The target is a ribonuclease P protein component from the Parcubacteria group, part of the enzyme that trims precursor tRNAs. The site spans a stretch of sheet and its neighbouring helices and loops, mixing hydrophobic and basic side chains. The binder is a 93-residue minibinder that meets it mainly with three strands.

Target sequence: MLSRQNRIGRKLFLAVLKKGKNFSSENIYIKIADRGKLNGGEALPSPGFAFVVSAKVAKKATERNKLKRQARAITKNVLKSVGRDVYALVFFKPSIKGKKYGEIKVELENLYKKAKII

Starting binder: MSRDELRKILEFALKAARKAKSGEDVKDILESVLEKIAKPRGSSGSYTAIVEAEKNSNGEPELAIFIYNDGSDKIEYFFFSLEEAEALIKAVQ

The two are predicted to dock like this:
Amino acid sequence: MLSRQNRIGRKLFLAVLKKGKNFSSENIYIKIADRGKLNGGEALPSPGFAFVVSAKVAKKATERNKLKRQARAITKNVLKSVGRDVYALVFFKPSIKGKKYGEIKVELENLYKKAKII
Amino acid sequence: MSRDELRKILEFALKAARKAKSGEDVKDILESVLEKIAKPRGSSGSYTAIVEAEKNSNGEPELAIFIYNDGSDKIEYFFFSLEEAEALIKAVQ
């Protein structure tokens, strides 16, 4: 599970939402900004991530939390490979419903590679 | 807000934006309209709308819309397919 130091606060969330570069795949959409380009608000000591799962993606809160937990675990496993000080917002599309952990892992890691953060 | 309601709002806003001289102008108009419509009557909060048009990993056009409640930090988001996005993406660009 990602530690507290890898979490994004609310002001930084909006800044990344507005200014981040976008990368999209079949089931996942990410917005990524370099830490230095967001010179306002709270600075994180290491790369920061937020995982967003709409009720339209998973009706039950337990299902939404499971997906977030899976995404956090995947991201933690590649943190050492993150070559940039970035802030990333990870959005799950409704089409992710029913996808297995391994499928989510491959897709999310491929997006991180496309964005050149791993 | 439902996805179909959002589509109708975008179609209306695009008709209003037909004098726009660039995709950035259309994007600004769409964001402004969405921010006004997302705000409930009597709400003390404000909303930030972000409209993005780009290609996904398969090279297919996609429209992404994010509506953020500045007061509650709640966010809604929608994605529109190639067919739905084609006209809207051209208008935003």

All structures and binding effects described here are computed predictions, not measurements. Each variant is compared with the parent sequence, meaning the best design up to that point.

The first variant combines L14→F, R41→K and E54→D. Binder L14 and R41 have no consistent contact with the target, while E54, on the first strand, lies against target N22 and hydrogen-bonds to Y29. Predicted binding is improved, and this becomes the parent sequence. The shorter D54 only grazes target N22, and the other two positions still make no lasting contact, so the contacts do not explain the gain.

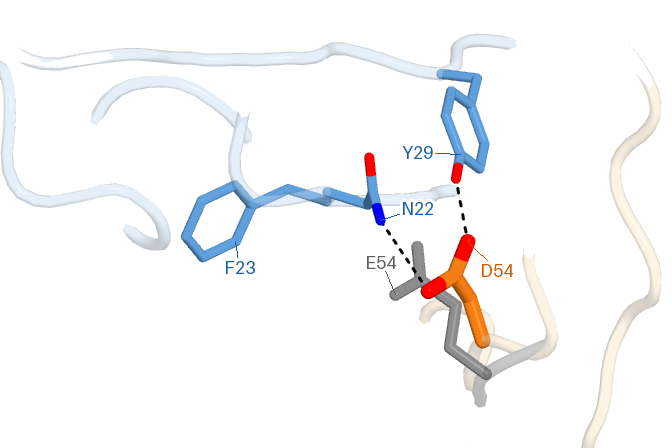
E54→D near target N22, F23 and Y29, with the old side chain gray, the new one orange and target residues blue. Only one of the repeated predictions is pictured each time, with dashes for its possible hydrogen bonds; the text counts only contacts that most of the models share.

Next come E52→I, F66→L, I75→D and F79→W. Binder E52 hydrogen-bonds to target N22 and pairs with K31. Binder F66 rests on target L17, Y29, K31 and F91, I75 on target F13, L17 and F91, and F79 on target Y29 and K93. The variant ranks far lower, with no reliable placement on the target. Putting aspartate's charge among hydrophobic side chains is one plausible cause.

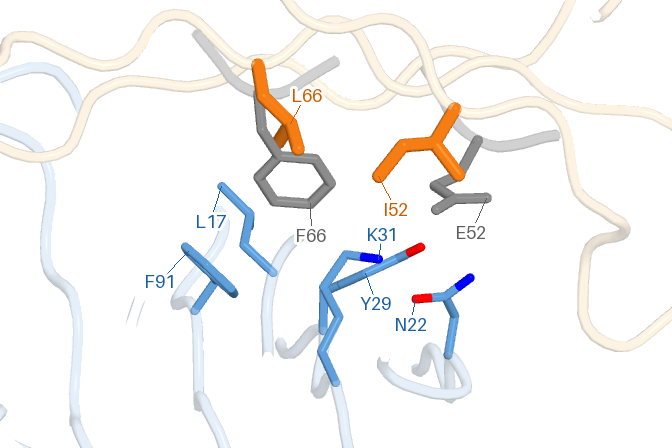
F66→L and E52→I, overlaid on the parent's pose, with target L17, N22, Y29, K31 and F91.

Another variant carries K55→R, Y77→W and F79→L. Binder K55 brushes target S24, and F79 lies against target Y29 and K93. Binder Y77 nestles among target V52, S54, F91 and F92, hydrogen-bonding to the backbone of V52, S54 and F92. Predicted binding is sharply reduced. R55 and L79 keep the old contacts, but W77 lies against target Y29, F91 and K93 without those hydrogen bonds, and binder M1 and E76 lose their links to target K56. Tryptophan, larger and lacking a hydroxyl, probably cannot fill tyrosine's niche.

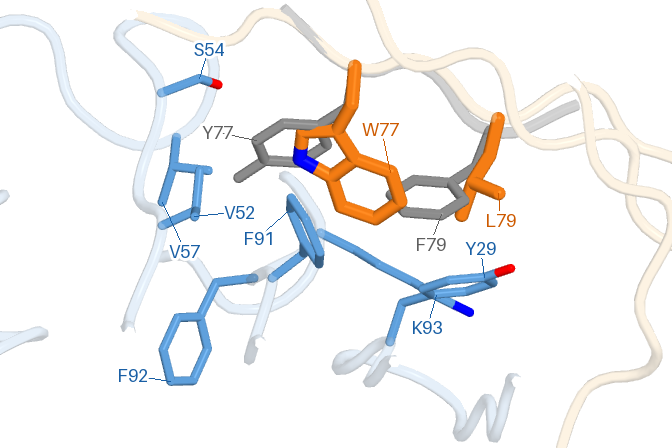
Y77→W and F79→L with target Y29, V52, S54, F91, F92 and K93.

D54→Q, K55→Q and F66→W alter the binder's light contacts with target N22 and S24 and the ring that covers target L17, Y29, K31 and F91. Together they are predicted to diminish binding greatly. Q54 hydrogen-bonds to target Y29, Q55 still brushes S24, and W66 keeps the same partners. Elsewhere, binder I75 leaves target F91, E52 loses packing against target N22, and S57 loses its backbone bond to target S24. The bulkier ring may nudge its neighbours out of place.

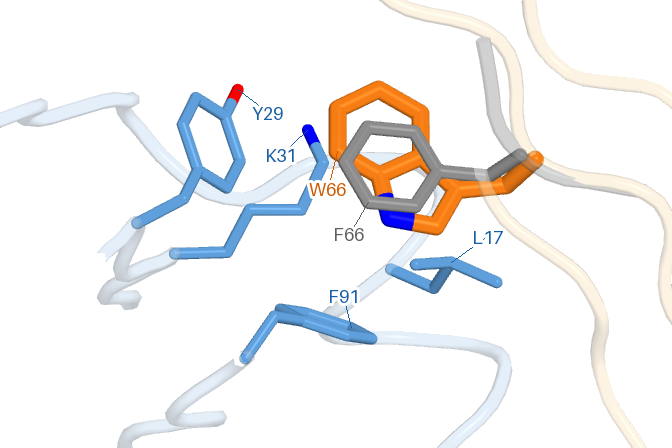
F66→W with target L17, Y29, K31 and F91.

E52→R, S57→P and A64→D replace the binder's partner for target N22 and K31, a loop serine bonded to the backbone of target S24, and a small side chain against target Y29. This combination ranks much lower, and its docking is uncertain. Proline has no backbone NH to donate, and aspartate would bring charge against an aromatic ring, but no edit can be singled out.

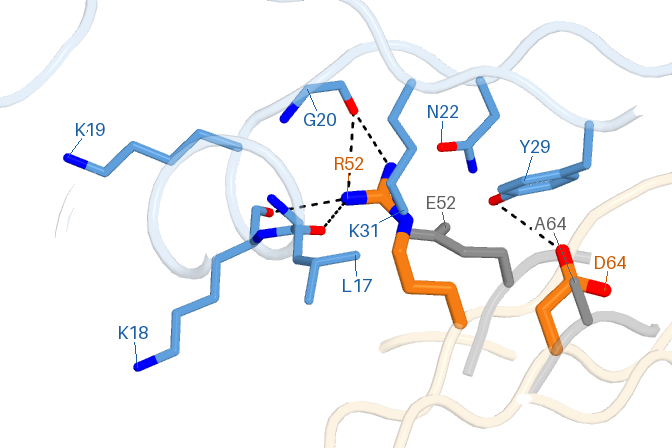
E52→R and A64→D with target L17, K18, N22, Y29 and K31.

The next edits are N56→Y, A64→K, D73→R and I75→V. Binder N56 grazes target S24 and K114, A64 meets target Y29, D73 forms a salt bridge with target R10, and I75 touches target F13, L17 and F91. Predicted binding is greatly reduced. Y56 makes no lasting contact, K64 stays on target Y29, R73 only skims target R10, and V75 retains target F13 alone. Thinner hydrophobic coverage and an arginine facing another arginine may both contribute.

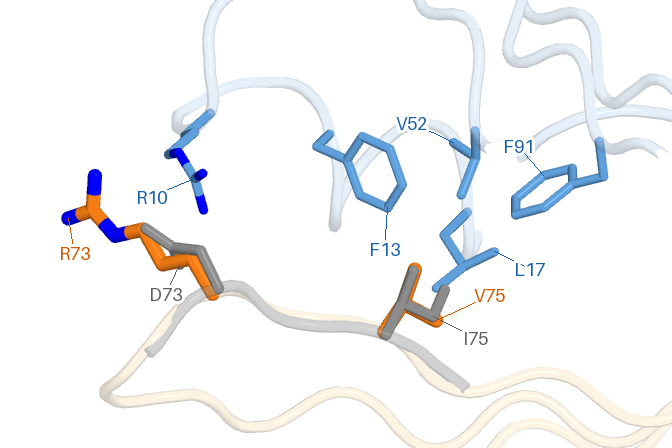
I75→V and D73→R with target R10, F13, L17 and F91.

With M1→V, E62→A and F78→M, the changes fall at the interface's edges. Binder M1 makes a backbone hydrogen bond with target K56, F78 leans on the same lysine, and E62 bonds to target S24 and pairs with K93. The result ranks far below the parent sequence. V1 and A62 lose contact, M78 hardly reaches target K56, and binder E52 and S57 lose their bonds to target N22 and S24. Loosening both edges together may account for the drop.

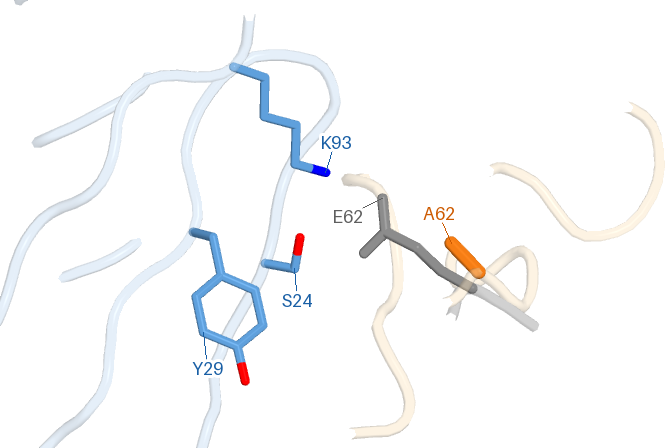
E62→A with target S24, Y29 and K93.

I50→L, F66→L and F79→Q involve all three binder strands. I50 sits against target L17 and K18, F66 against target L17, Y29, K31 and F91, and F79 against target Y29 and K93. The set is predicted to diminish binding steeply, and no dependable complex emerges. Removing both rings that contact target Y29 may cost more than leucine and glutamine can replace.

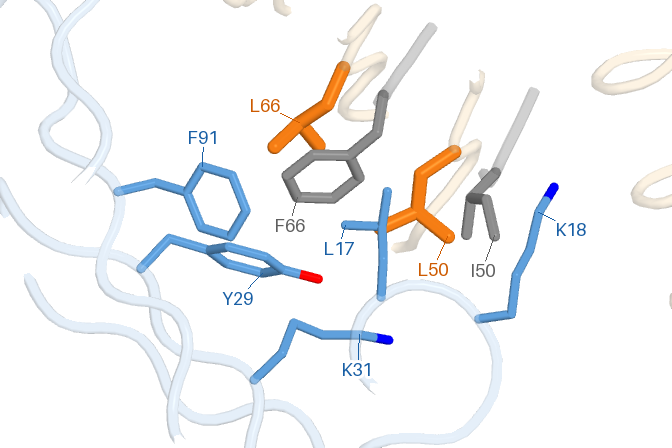
F66→L and I50→L with target L17, K18, Y29, K31 and F91.

E76→T, Y77→F and F79→Y all lie on the binder's third strand. E76 pairs with target K56, Y77 bonds to the target backbone at V52, S54 and F92, and F79 contacts target Y29 and K93. Predicted binding is much reduced, with the binder's position left unresolved. Phenylalanine at 77 keeps the ring but not the hydroxyl, which suggests that the hydroxyl matters, although threonine also removes the charge needed for the salt bridge.

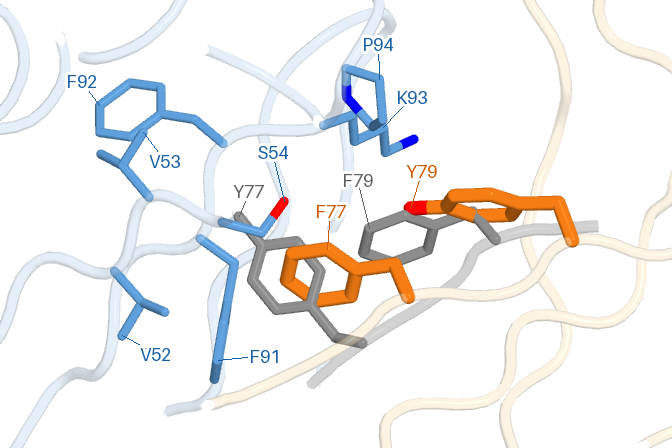
Y77→F and F79→Y with target V52, S54, F91, F92 and K93.

A further variant joins E52→Q, Y77→W and F79→H. In the parent sequence these positions engage target N22 and K31, the niche around target V52 and F92, and target Y29 and K93, respectively. It ranks far lower and yields no trustworthy pose. The result fits the earlier suggestion that tryptophan substitutes poorly at binder position 77, though both variants also change F79.

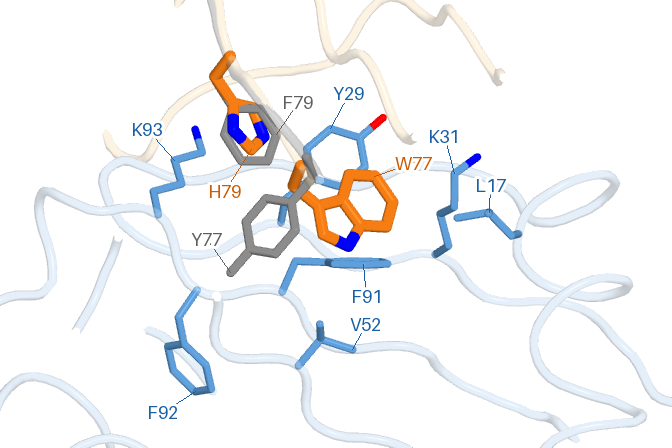
Y77→W and F79→H, overlaid on the parent's pose, with target Y29, V52, F91, F92 and K93.

I50→E, N56→H, E62→M and F66→Y come next. Binder I50 and F66 share target L17, N56 skims target S24 and K114, and E62 makes polar contacts with target S24 and K93. Predicted binding is heavily reduced, and the modelled arrangement is unreliable. A carboxylate and a hydroxyl near target L17 could be costly, since polar groups shed water to sit against a hydrophobic surface.

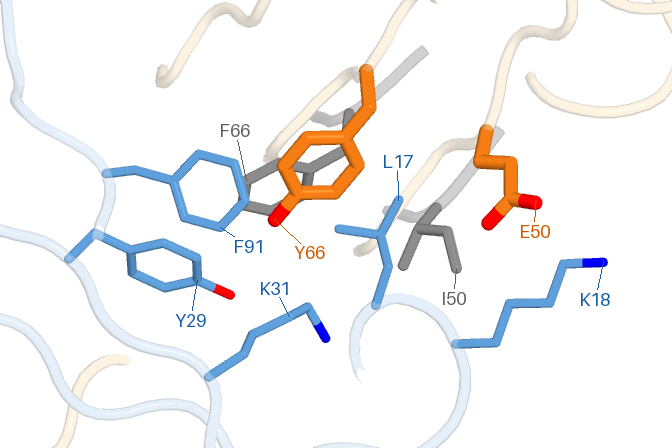
F66→Y and I50→E with target L17, K18, Y29, K31 and F91.

I50→Y, A64→I and F66→D change the binder residues facing target L17 and K18, target Y29, and the patch between L17 and F91. The variant lands far lower in rank, without a well-defined complex. Aspartate gives up the central ring's hydrophobic surface, and the two larger side chains may crowd the interface.

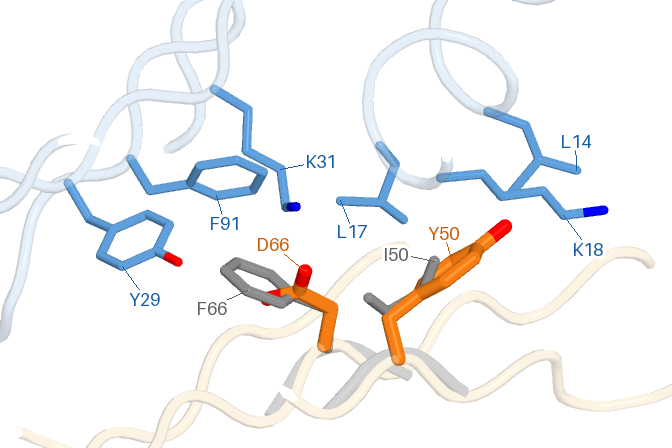
I50→Y and F66→D, overlaid on the parent's pose, with target L17, K18, Y29, K31 and F91.

In I50→V, E76→L and F79→L, the original binder residues touch target L17 and K18, form a salt bridge with target K56, and lie against target Y29 and K93. These edits are predicted to diminish binding strongly, leaving the pose in doubt. Two smaller hydrophobic side chains and an uncharged position 76 may simply offer too little grip.

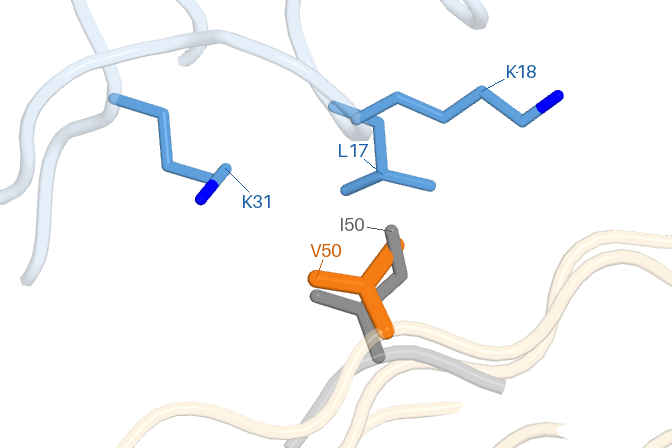
I50→V with target L17, K18 and K31.

Then come E52→R, E62→M, D73→E and K90→R. Binder E52 engages target N22 and K31, E62 engages target S24 and K93, and D73 pairs with target R10, while K90 has no regular target contact. The edits are predicted to boost binding, and the variant becomes the parent sequence.

R52 lies along target K18 and hydrogen-bonds to its backbone, despite the like charge of K31 nearby. M62 settles against target Y29, E73 only brushes target R10, and R90 remains uninvolved. Binder D54 now pairs with target K31, K55 gains a backbone bond to target N22, and T48 bonds to target R10. These gains seem to outweigh the lost salt bridges and the lost contacts of binder S57 with target S24, A64 with Y29 and F66 with K31. Both E52→R and E62→M appeared in much lower-ranking variants, so the accompanying edits evidently matter.

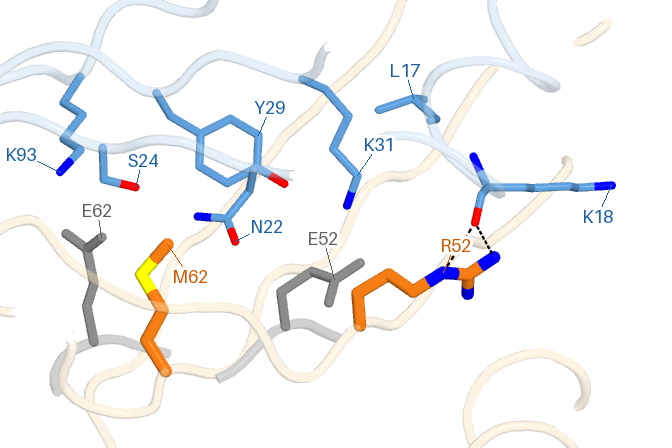
E52→R and E62→M with target K18, N22, S24, Y29, K31 and K93.

On this new parent sequence, M1→S, K55→Y, F66→Y and F78→Q are tried. Binder M1 and F78 contact target K56, K55 makes backbone bonds with target N22 and S24, and F66 covers target L17, Y29 and F91. Predicted binding is severely reduced, and the binder has no assured placement. Tyrosine at 66 again accompanies a large loss, though a weaker hold on target K56 could also be responsible.

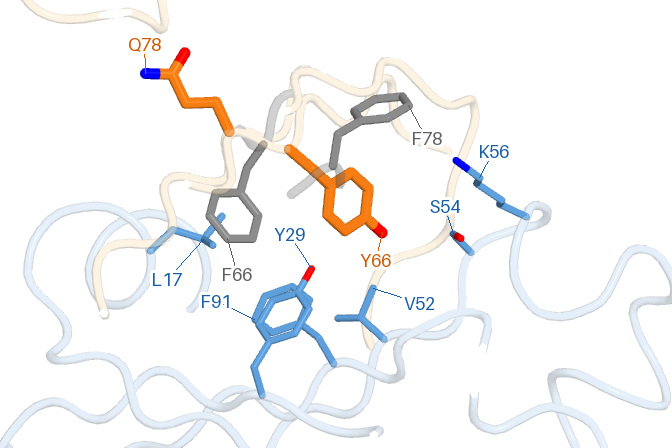
F66→Y and F78→Q with target L17, Y29, K56 and F91.

D54→Y, K55→S, Y77→L and F78→T alter two pairs of binder neighbours. D54 contacts target N22, Y29 and K31, and K55 bonds to target N22 and S24. Y77 occupies its niche by target V52, S54 and F92, and F78 rests on target K56. The variant ranks much lower, with no convincing docked structure. Leucine cannot make tyrosine's side-chain hydrogen bonds, and position 54 loses the charge that paired with target K31, so either may contribute.

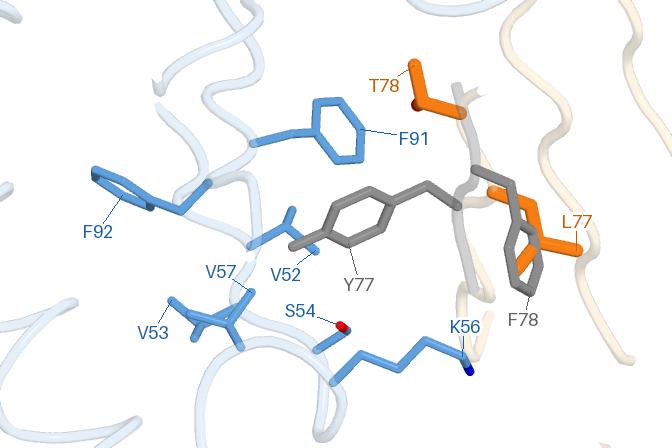
Y77→L and F78→T, overlaid on the parent's pose, with target V52, S54, K56, F91 and F92.

The best design overall carries L14→F, R41→K, E52→R, E54→D, E62→M, D73→E and K90→R. It ranks far higher than the starting binder, and its interface is predicted with confidence.

Best sequence: MSRDELRKILEFAFKAARKAKSGEDVKDILESVLEKIAKPKGSSGSYTAIVRADKNSNGEPMLAIFIYNDGSEKIEYFFFSLEEAEALIRAVQ

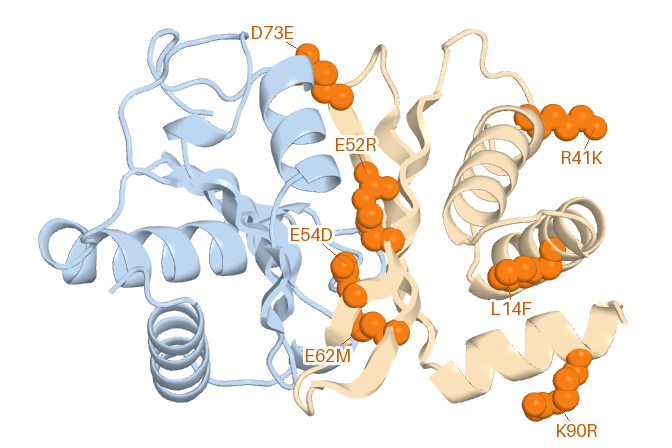
The whole final complex, with the target pale blue, the binder pale orange and side chains that differ from the start as orange spheres.

For this target, the predictions favor a hydrophobic centre on the binder's sheet: I50 against target L17 and K18, F66 over target L17, Y29 and F91, I75 and Y68 by target F13, and F79 against target Y29 and K93. Binder position 77 appears to need tyrosine, which combines a fitting ring with hydrogen bonds to the target backbone. Every variant that changes binder position 50, 66, 75, 77 or 79 ranks far lower, although none tests an edit alone.

Around that centre, the predictions favor acidic partners for the target's basic residues: binder D54 for target K31, D70 for R10, and E76 for K56, with F78 alongside. Backbone bonds from binder K55 to target N22 and S24 hold one edge, and binder R52 and M62 are favored in combination with their accompanying edits. The changes to avoid are adding charge to the hydrophobic centre, resizing its side chains, removing the hydroxyl of binder Y77 and stripping the contacts to target K56.